# Shaping a minibinder against a DUF5615 protein

The starting design is a 75-residue minibinder that lays its second strand alongside a strand of its target, a DUF5615 domain-containing protein from Betaproteobacteria.

Target: MNLKFKLDENLPEAVRQSLTALGVDAHTVAEEHLAGAPDDKVLRACVAENRVLITLDLDFSDIRAYPPGSHPGIWVLRPARQTFAAIEALVQAGLRLATVERVPGQLWVIDEKRVRIRDGYA

Starting binder: MKAKEKMKKYVEEFLKKNPEFKLKIKIMTIEYDLKSIKKVVGYVELIDKNGKEFILLIKADVEKDKIEKIELKEI

Backbone model:
């Protein structure tokens, strides 16, 4: 997997460890001392590091604030329960879909039933 | 062919046949059903020559390259 990730502070550390065990390059916001930082600073770090942001914060799904193509990709997870198992399942669904979908620049909203992708038309 | 590329082709065919419509914004939304990732829903926002706004929704089986439903709804 060529994608690199940055996990928001609200995701369990065990999710990062699961990704690393699969050979996926994943950092957390906490490891970079960005916990509690404004959303735009977190996203700028993602841009600078070419990392897809994984977050539980629906505010990142605002395409007016975060236009498609302006970032390396944003995955907003919407689990039914905020447990490790539910969050991990959504991340794994995203990784599987990423084998057949382009990720850079796209907004993905992921829940247990579907992935909604918003992207530039061109 | 990825789902976005096929869905874009379907939208372009619609626009060619219905030249009174243009994209309102250059954003496409694709929705995958995790129980059947080959069946996708795509949609774009359109505007006509009178300024009326619409959602064009296309449901398709992208593996079979088969459109199952096209819906145009004024918003």
């Amino acid at each position: 997997m060529n994608l690199k990730f940055k996990l928001d502070e609200n995701l369990p550390e065990a999710v990062r460890q699961s990704l690393t065990a699969l050979g996926v390059d994943a950092h957390t916001v906490a490891e970079e001392h960005l916990a509690g930082a404004p959303d735009d600073k977190v996203l700028r770090a993602c841009v600078a590091e070419n990392r897809v942001l994984i977050t539980l914060d629906l505010d990142f799904s605002d395409i007016r604030a975060y236009p498609p193509g302006s970032h390396p990709g944003i995955w907003v997870l919407r689990p039914a329960r905020q447990t490790f198992a539910a969050i991990e399942a959504l991340v794994q669904a995203g990784l599987r879909l990423a084998t057949v979908e382009r990720v850079p620049g796209q907004l993905w909203v992921i829940d247990e039933k579907r992935v909604r992708i918003r992207d530039g038309y061109a | 062919m990825k789902a976005k590329e096929k869905m874009k082709k379907y939208v372009e065919e619609f626009l060619k046949k219905n030249p009174e419509f243009k994209l309102k914004i250059k954003i496409m939304t694709i929705e995958y059903d995790l129980k059947s990732i080959k069946k996708v829903v795509g949609y774009v926002e359109l505007i006509d020559k009178n300024g009326k706004e619409f959602i064009l929704l296309i449901k398709a089986d992208v593996e079979k390259d088969k459109i199952e439903k096209i819906e145009l709804k004024e918003i």

Backbone hydrogen bonds join binder residues 26 to 34 to the target stretch from Lys113 to Tyr121, and the binder's first helix helps enclose that tyrosine. All structures and binding outcomes here come from computer prediction, and none is measured.

Each candidate changes the current lead, initially the starting design. Changes come in groups, so their individual effects remain inferences.

## I30Y and Y32K

Binder Ile30 pairs with the backbone of target Ile117. Binder Tyr32 rests against target Leu97, Glu101 and Ile117 and hydrogen-bonds to Glu101. Is it true that these changes would impair recognition?

True, it is predicted to suffer. Tyr30 reaches target Glu101 and Ile117, and Lys32 forms a salt bridge with Glu101, but these may not replace the ring's broad cover at position 32.

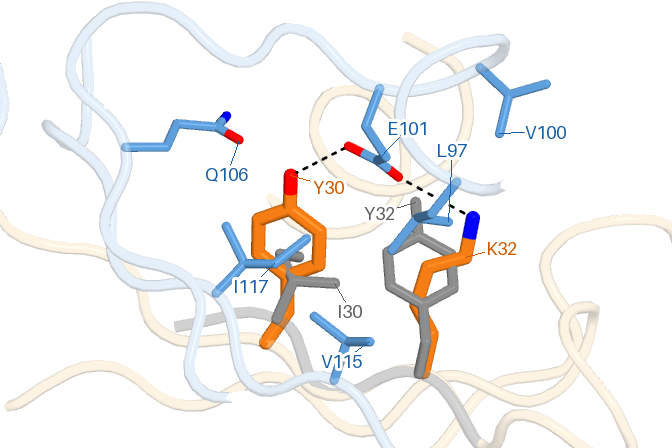
Y32K and I30Y near target Leu97, Glu101 and Ile117, with old side chains gray, new ones orange and target residues blue. In every panel, a dashed line is a polar contact in that particular model; only those that persist from model to model count as bonds in the text.

## K8H, L23F and K35L

Binder Lys8 and Leu23 lean on target Tyr121, while Lys35 has no lasting contact. In your opinion, does affinity go up or down?

Predicted affinity goes far down. Both new rings touch target Tyr121, but binder Val44 loses it and Lys4 loses its bond to target Gly120, suggesting crowding.

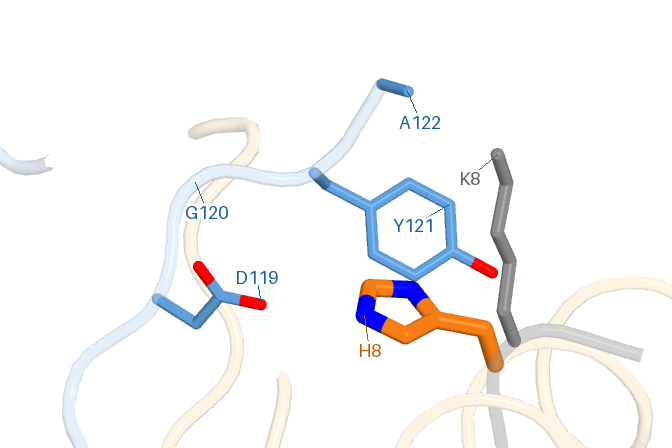
K8H beside target Asp119 through Ala122.

## T29W and E45P

Binder Thr29 lies against target Arg116 and Arg118, hydrogen-bonding to the latter. Glu45, in the third strand, makes no regular contact. Does this variant hold on differently?

Yes, its modelled hold is much weaker. Trp29 touches only Arg118, without the hydrogen bond, and proline may disrupt the binder's sheet.

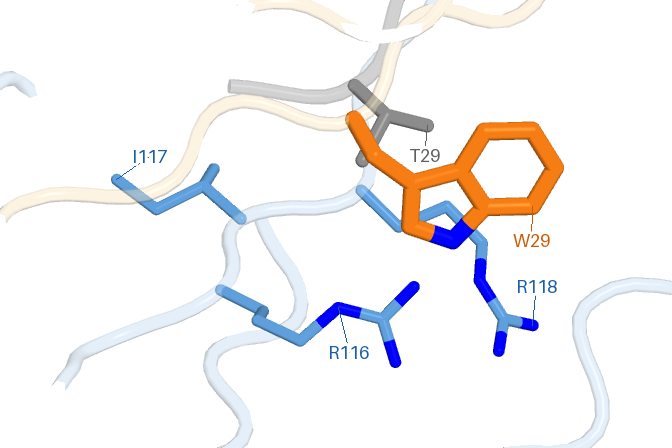
T29W beside target Arg116, Ile117 and Arg118.

## K8V and M28I

Binder Lys8 and Met28 both touch target Tyr121, and Met28 pairs with the backbone of target Asp119. Do these changes hurt or help?

They help predicted binding, and this candidate becomes the current lead. The contact partners are unchanged, though compact, branched side chains may fit the tyrosine more snugly.

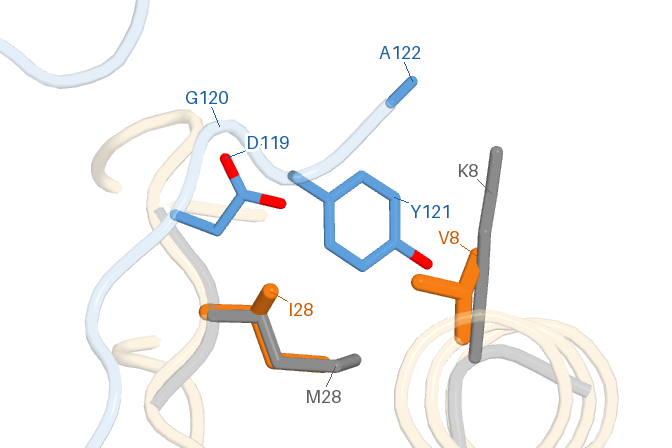
M28I and K8V around target Asp119 and Tyr121.

## T29S, I30V and Y32Q

On the binder's pairing strand, Thr29 meets target Arg116 and Arg118, Ile30 pairs with target Ile117, and Tyr32 covers target Leu97, Glu101 and Ile117. Will this variant engage more strongly?

No, less strongly in the prediction. Ser29 and Gln32 hydrogen-bond to Arg118 and Glu101, but packing against Leu97, Arg116 and Ile117 disappears, probably at a cost.

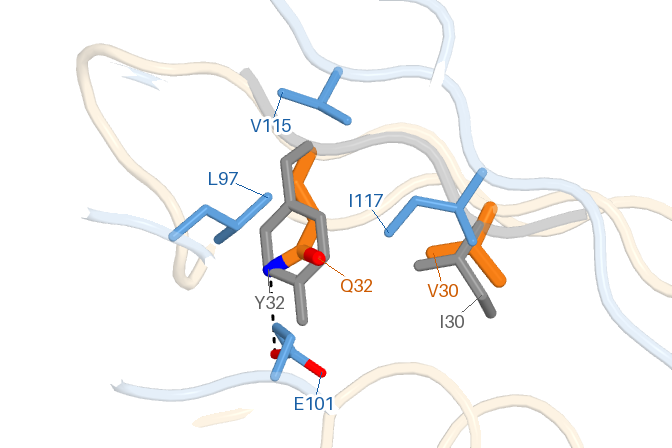
Y32Q and I30V near target Leu97, Glu101 and Ile117.

## L23T and K26I

Binder Leu23, in the first strand, touches target Tyr121, and loop residue Lys26 bonds to that tyrosine's backbone. Is this variant stronger than the current lead?

No, it is predicted to be weaker. Both contacts persist, leaving the cause unclear, though polar threonine may suit the ring less well.

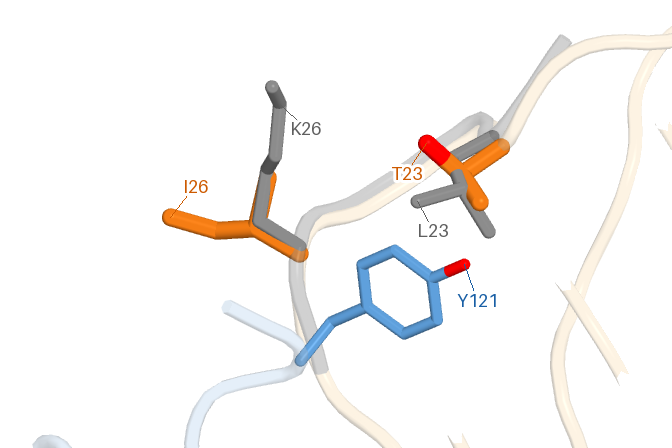
K26I and L23T beside target Tyr121.

## K4R, Y32K and D33N

Binder Lys4 forms a salt bridge with target Asp119 and bonds to Gly120's backbone. Tyr32 covers target Leu97, Glu101 and Ile117, and Asp33 grazes target Lys113. Would you agree that these changes impair recognition?

They do, by prediction. Arg4 keeps the bridge but approaches the positive target Arg102. Lys32 bridges to Glu101 but abandons Leu97 and Ile117. Repulsion and lost packing could both contribute.

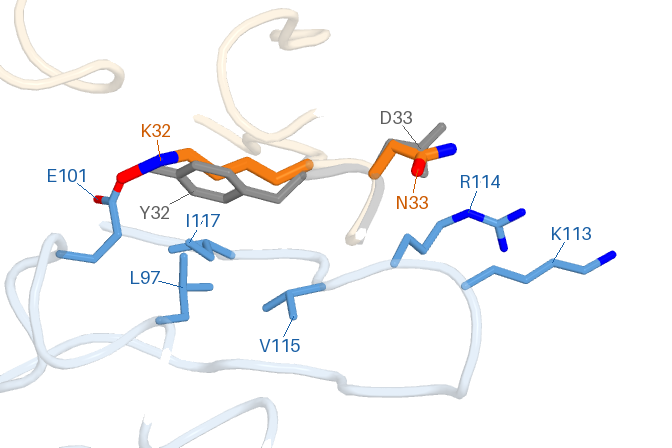
Y32K and D33N near target Glu101, Lys113 and Ile117.

## L23Y and I30A

Binder Leu23 rests on target Tyr121, and Ile30 pairs with target Ile117. Which way do you think affinity moves?

Computed affinity falls sharply, and the binder cannot be placed reliably. Tyrosine might crowd the site and alanine might loosen the strand, but no contacts are available to check this.

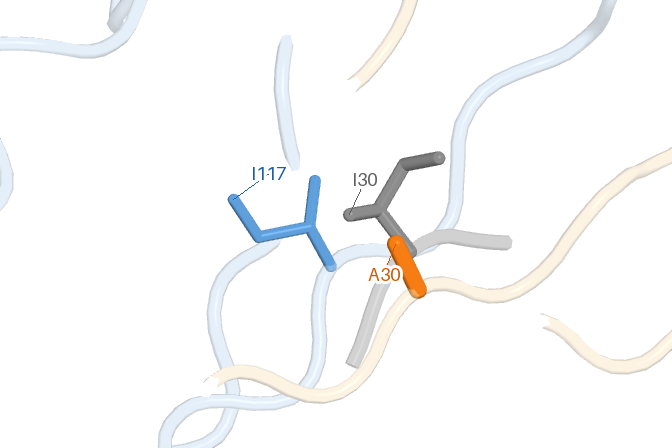
I30A opposite target Ile117.

## K4H and L34Y

Binder Lys4 bridges to target Asp119, while loop residue Leu34 nestles among target Ala93, Lys113, Arg114 and Val115. If we swap in this variant, does its hold change?

Yes, the predicted hold weakens greatly. Tyr34 adds contacts with target Asp111 and Glu112, yet may be too bulky. His4 hydrogen-bonds to Asp119 but loses the salt bridge.

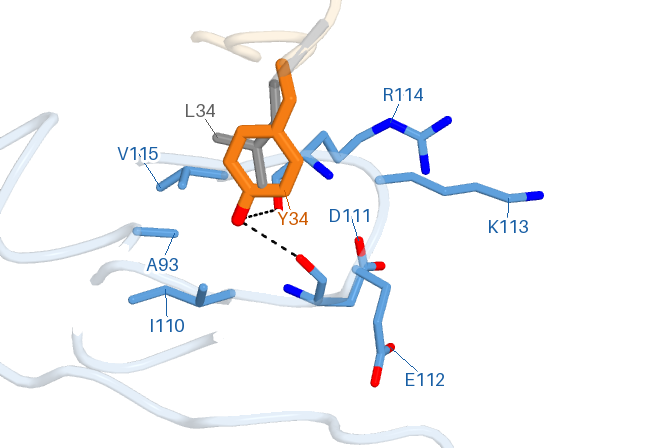
L34Y among target Ala93 and Ile110 through Val115.

## K26Y, T29D and I30Q

Binder Lys26 and Ile30 make backbone bonds to target Tyr121 and Ile117, and Thr29 touches target Arg116 and Arg118. Can you say whether these changes help or hurt?

They hurt predicted binding badly, leaving no trustworthy arrangement. Aspartate might seem suited to two arginines, but it forms strands poorly, which could undermine the pairing.

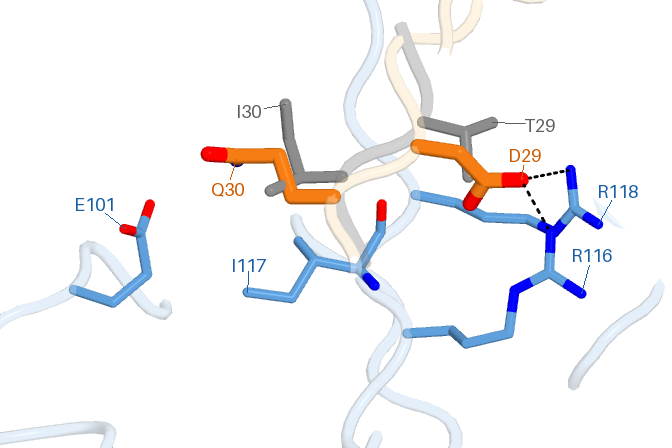
T29D and I30Q near target Arg116, Ile117 and Arg118.

## V8L and I27F

Binder Val8 touches target Tyr121, while Ile27, at the start of the pairing strand, meets target Ile63 and Pro68. Will larger side chains engage more strongly?

No, modelled engagement is weaker. Both keep their partners, so the contacts offer no explanation, though the extra bulk may fit less comfortably.

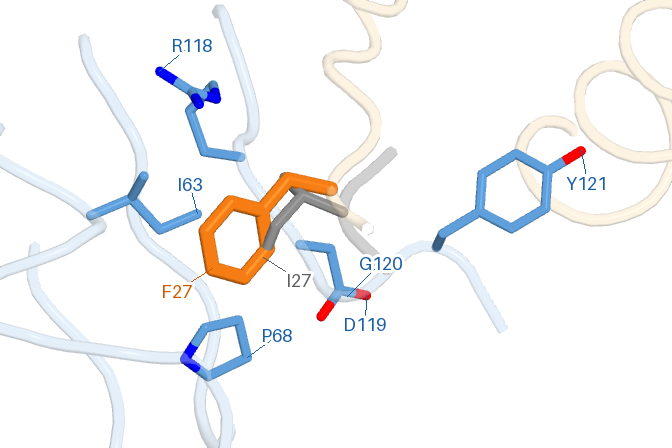
I27F near target Ile63 and Pro68.

## Y32F, L34E and Y43V

Binder Tyr32 hydrogen-bonds to target Glu101, Leu34 sits against target Ala93 and Val115, and third-strand Tyr43 brushes target Arg116. Is this a stronger binder than the current lead?

No, it is predicted to be far weaker, with no dependable placement. Phenylalanine lacks the bonding hydroxyl, and glutamate brings charge to a partly nonpolar site, so either could be responsible.

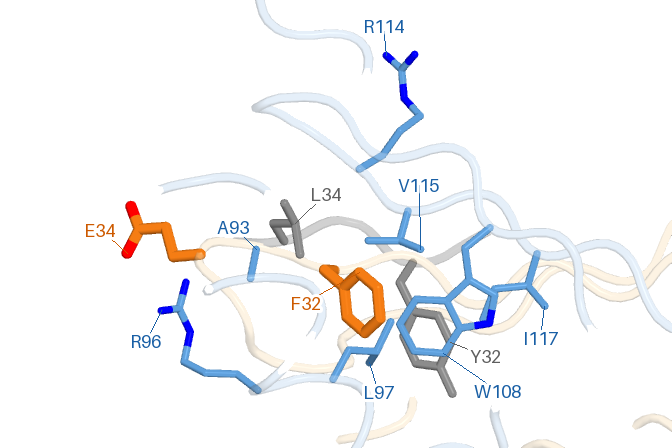
Y32F and L34E near target Ala93, Leu97 and Val115, with the variant laid onto the earlier design's pose.

## K4Y and L34Y

Binder Lys4 again starts with its bridge to target Asp119, and Leu34 with its seat by target Ala93 and Val115. True or false: two tyrosines would impair recognition?

True, and severely in the prediction. Tyr34 spreads to target Asp111 and Glu112, but the salt bridge vanishes and binder Ile28 leaves target Tyr121. Both L34Y candidates also remove Lys4, so the blame cannot be divided.

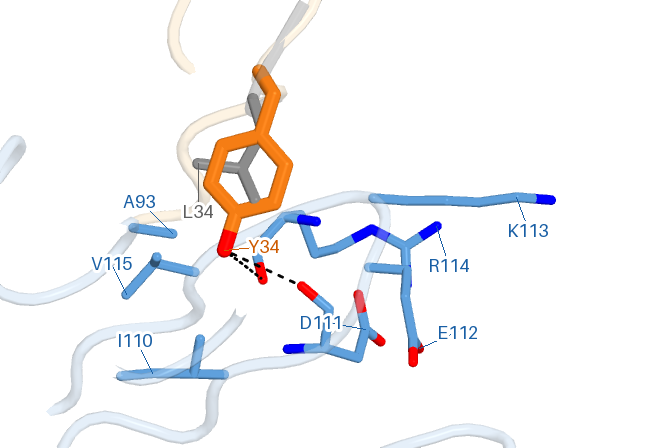
L34Y beside target Ala93 and Ile110 through Val115.

## I28V and E31L

Binder Ile28 touches target Tyr121, while its strand neighbor Glu31 touches target Arg114 and forms a salt bridge with Arg116. Would you expect affinity to rise or fall?

Neither, the prediction suggests. Val28 keeps Tyr121 and Leu31 lies against Arg116. A new bridge from binder Glu45 to target Arg118 may offset the lost one.

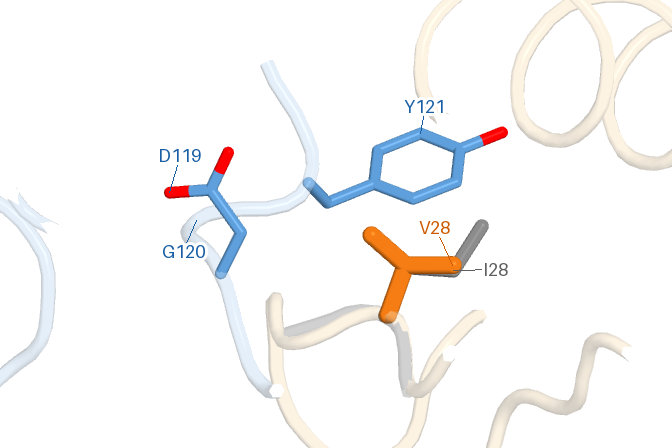
I28V beside target Asp119, Gly120 and Tyr121.

## K2Q, E31Y and Y43D

Binder Lys2 skims target Val100 and Glu101, Glu31 bridges to target Arg116, and Tyr43 only brushes that arginine. Does this variant hold on any differently?

Not really, the modelled hold is about the same. Gln2 stays peripheral, Asp43 has no lasting contact, and Tyr31 rests on Arg116, suggesting that packing can replace this bridge.

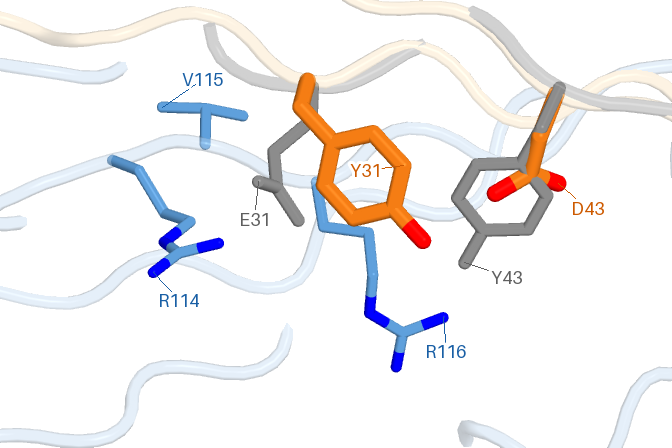
E31Y and Y43D near target Arg114 and Arg116.

## K2T, A3G and I27L

At the binder's N-terminus, Lys2 and Ala3 graze target Glu101, while Ile27 meets target Ile63 and Pro68. Do these changes hurt or help?

They help predicted binding, making this the current lead. Thr2 settles against Glu101, and the backbones of binder Gly3 and Lys4 hydrogen-bond to it. Leu27 keeps only Ile63. Smaller side chains may let the helix's first turn, with its free backbone NH groups, approach the glutamate.

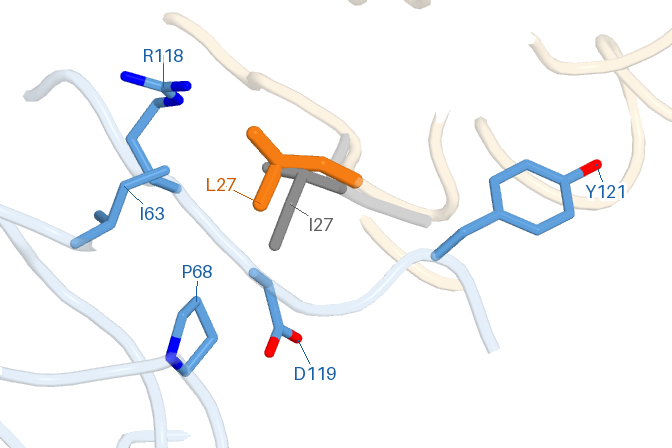
I27L near target Ile63 and Pro68.

## What this target wants

The last candidate is the best overall. It carries K2T, A3G, K8V, I27L and M28I, has a confidently modelled interface, and is predicted to bind far better than the start.

Final binder: MTGKEKMVKYVEEFLKKNPEFKLKIKLITIEYDLKSIKKVVGYVELIDKNGKEFILLIKADVEKDKIEKIELKEI

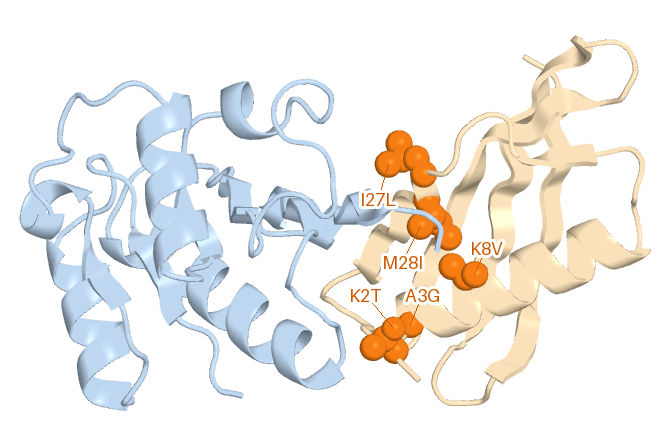
The final complex, with the target pale blue, the binder pale orange and changed side chains as orange spheres.

The predictions favor an intact pairing strand, with binder Thr29 against target Arg116 and Arg118 and Ile30 opposite target Ile117. They favor Tyr32 for combining nonpolar cover with a bond to target Glu101, and Leu34 beside target Ala93 and Val115.

Around target Tyr121, the preference is for modest aliphatic side chains: binder Val8, Val11, Leu23, Val44, and isoleucine or valine at 28. Binder Leu27 suits target Ile63, Lys4 supplies the charge for target Asp119, and small residues at 2 and 3 appear to help the helix meet Glu101. Position 31 seems tolerant.

The predictions discourage candidates that put aromatic rings at binder positions 4, 8, 23, 27, 29 or 34, replace Tyr32, or place proline in the sheet, although each was tried only alongside other changes. Extra contacts alone do not ensure better predicted binding.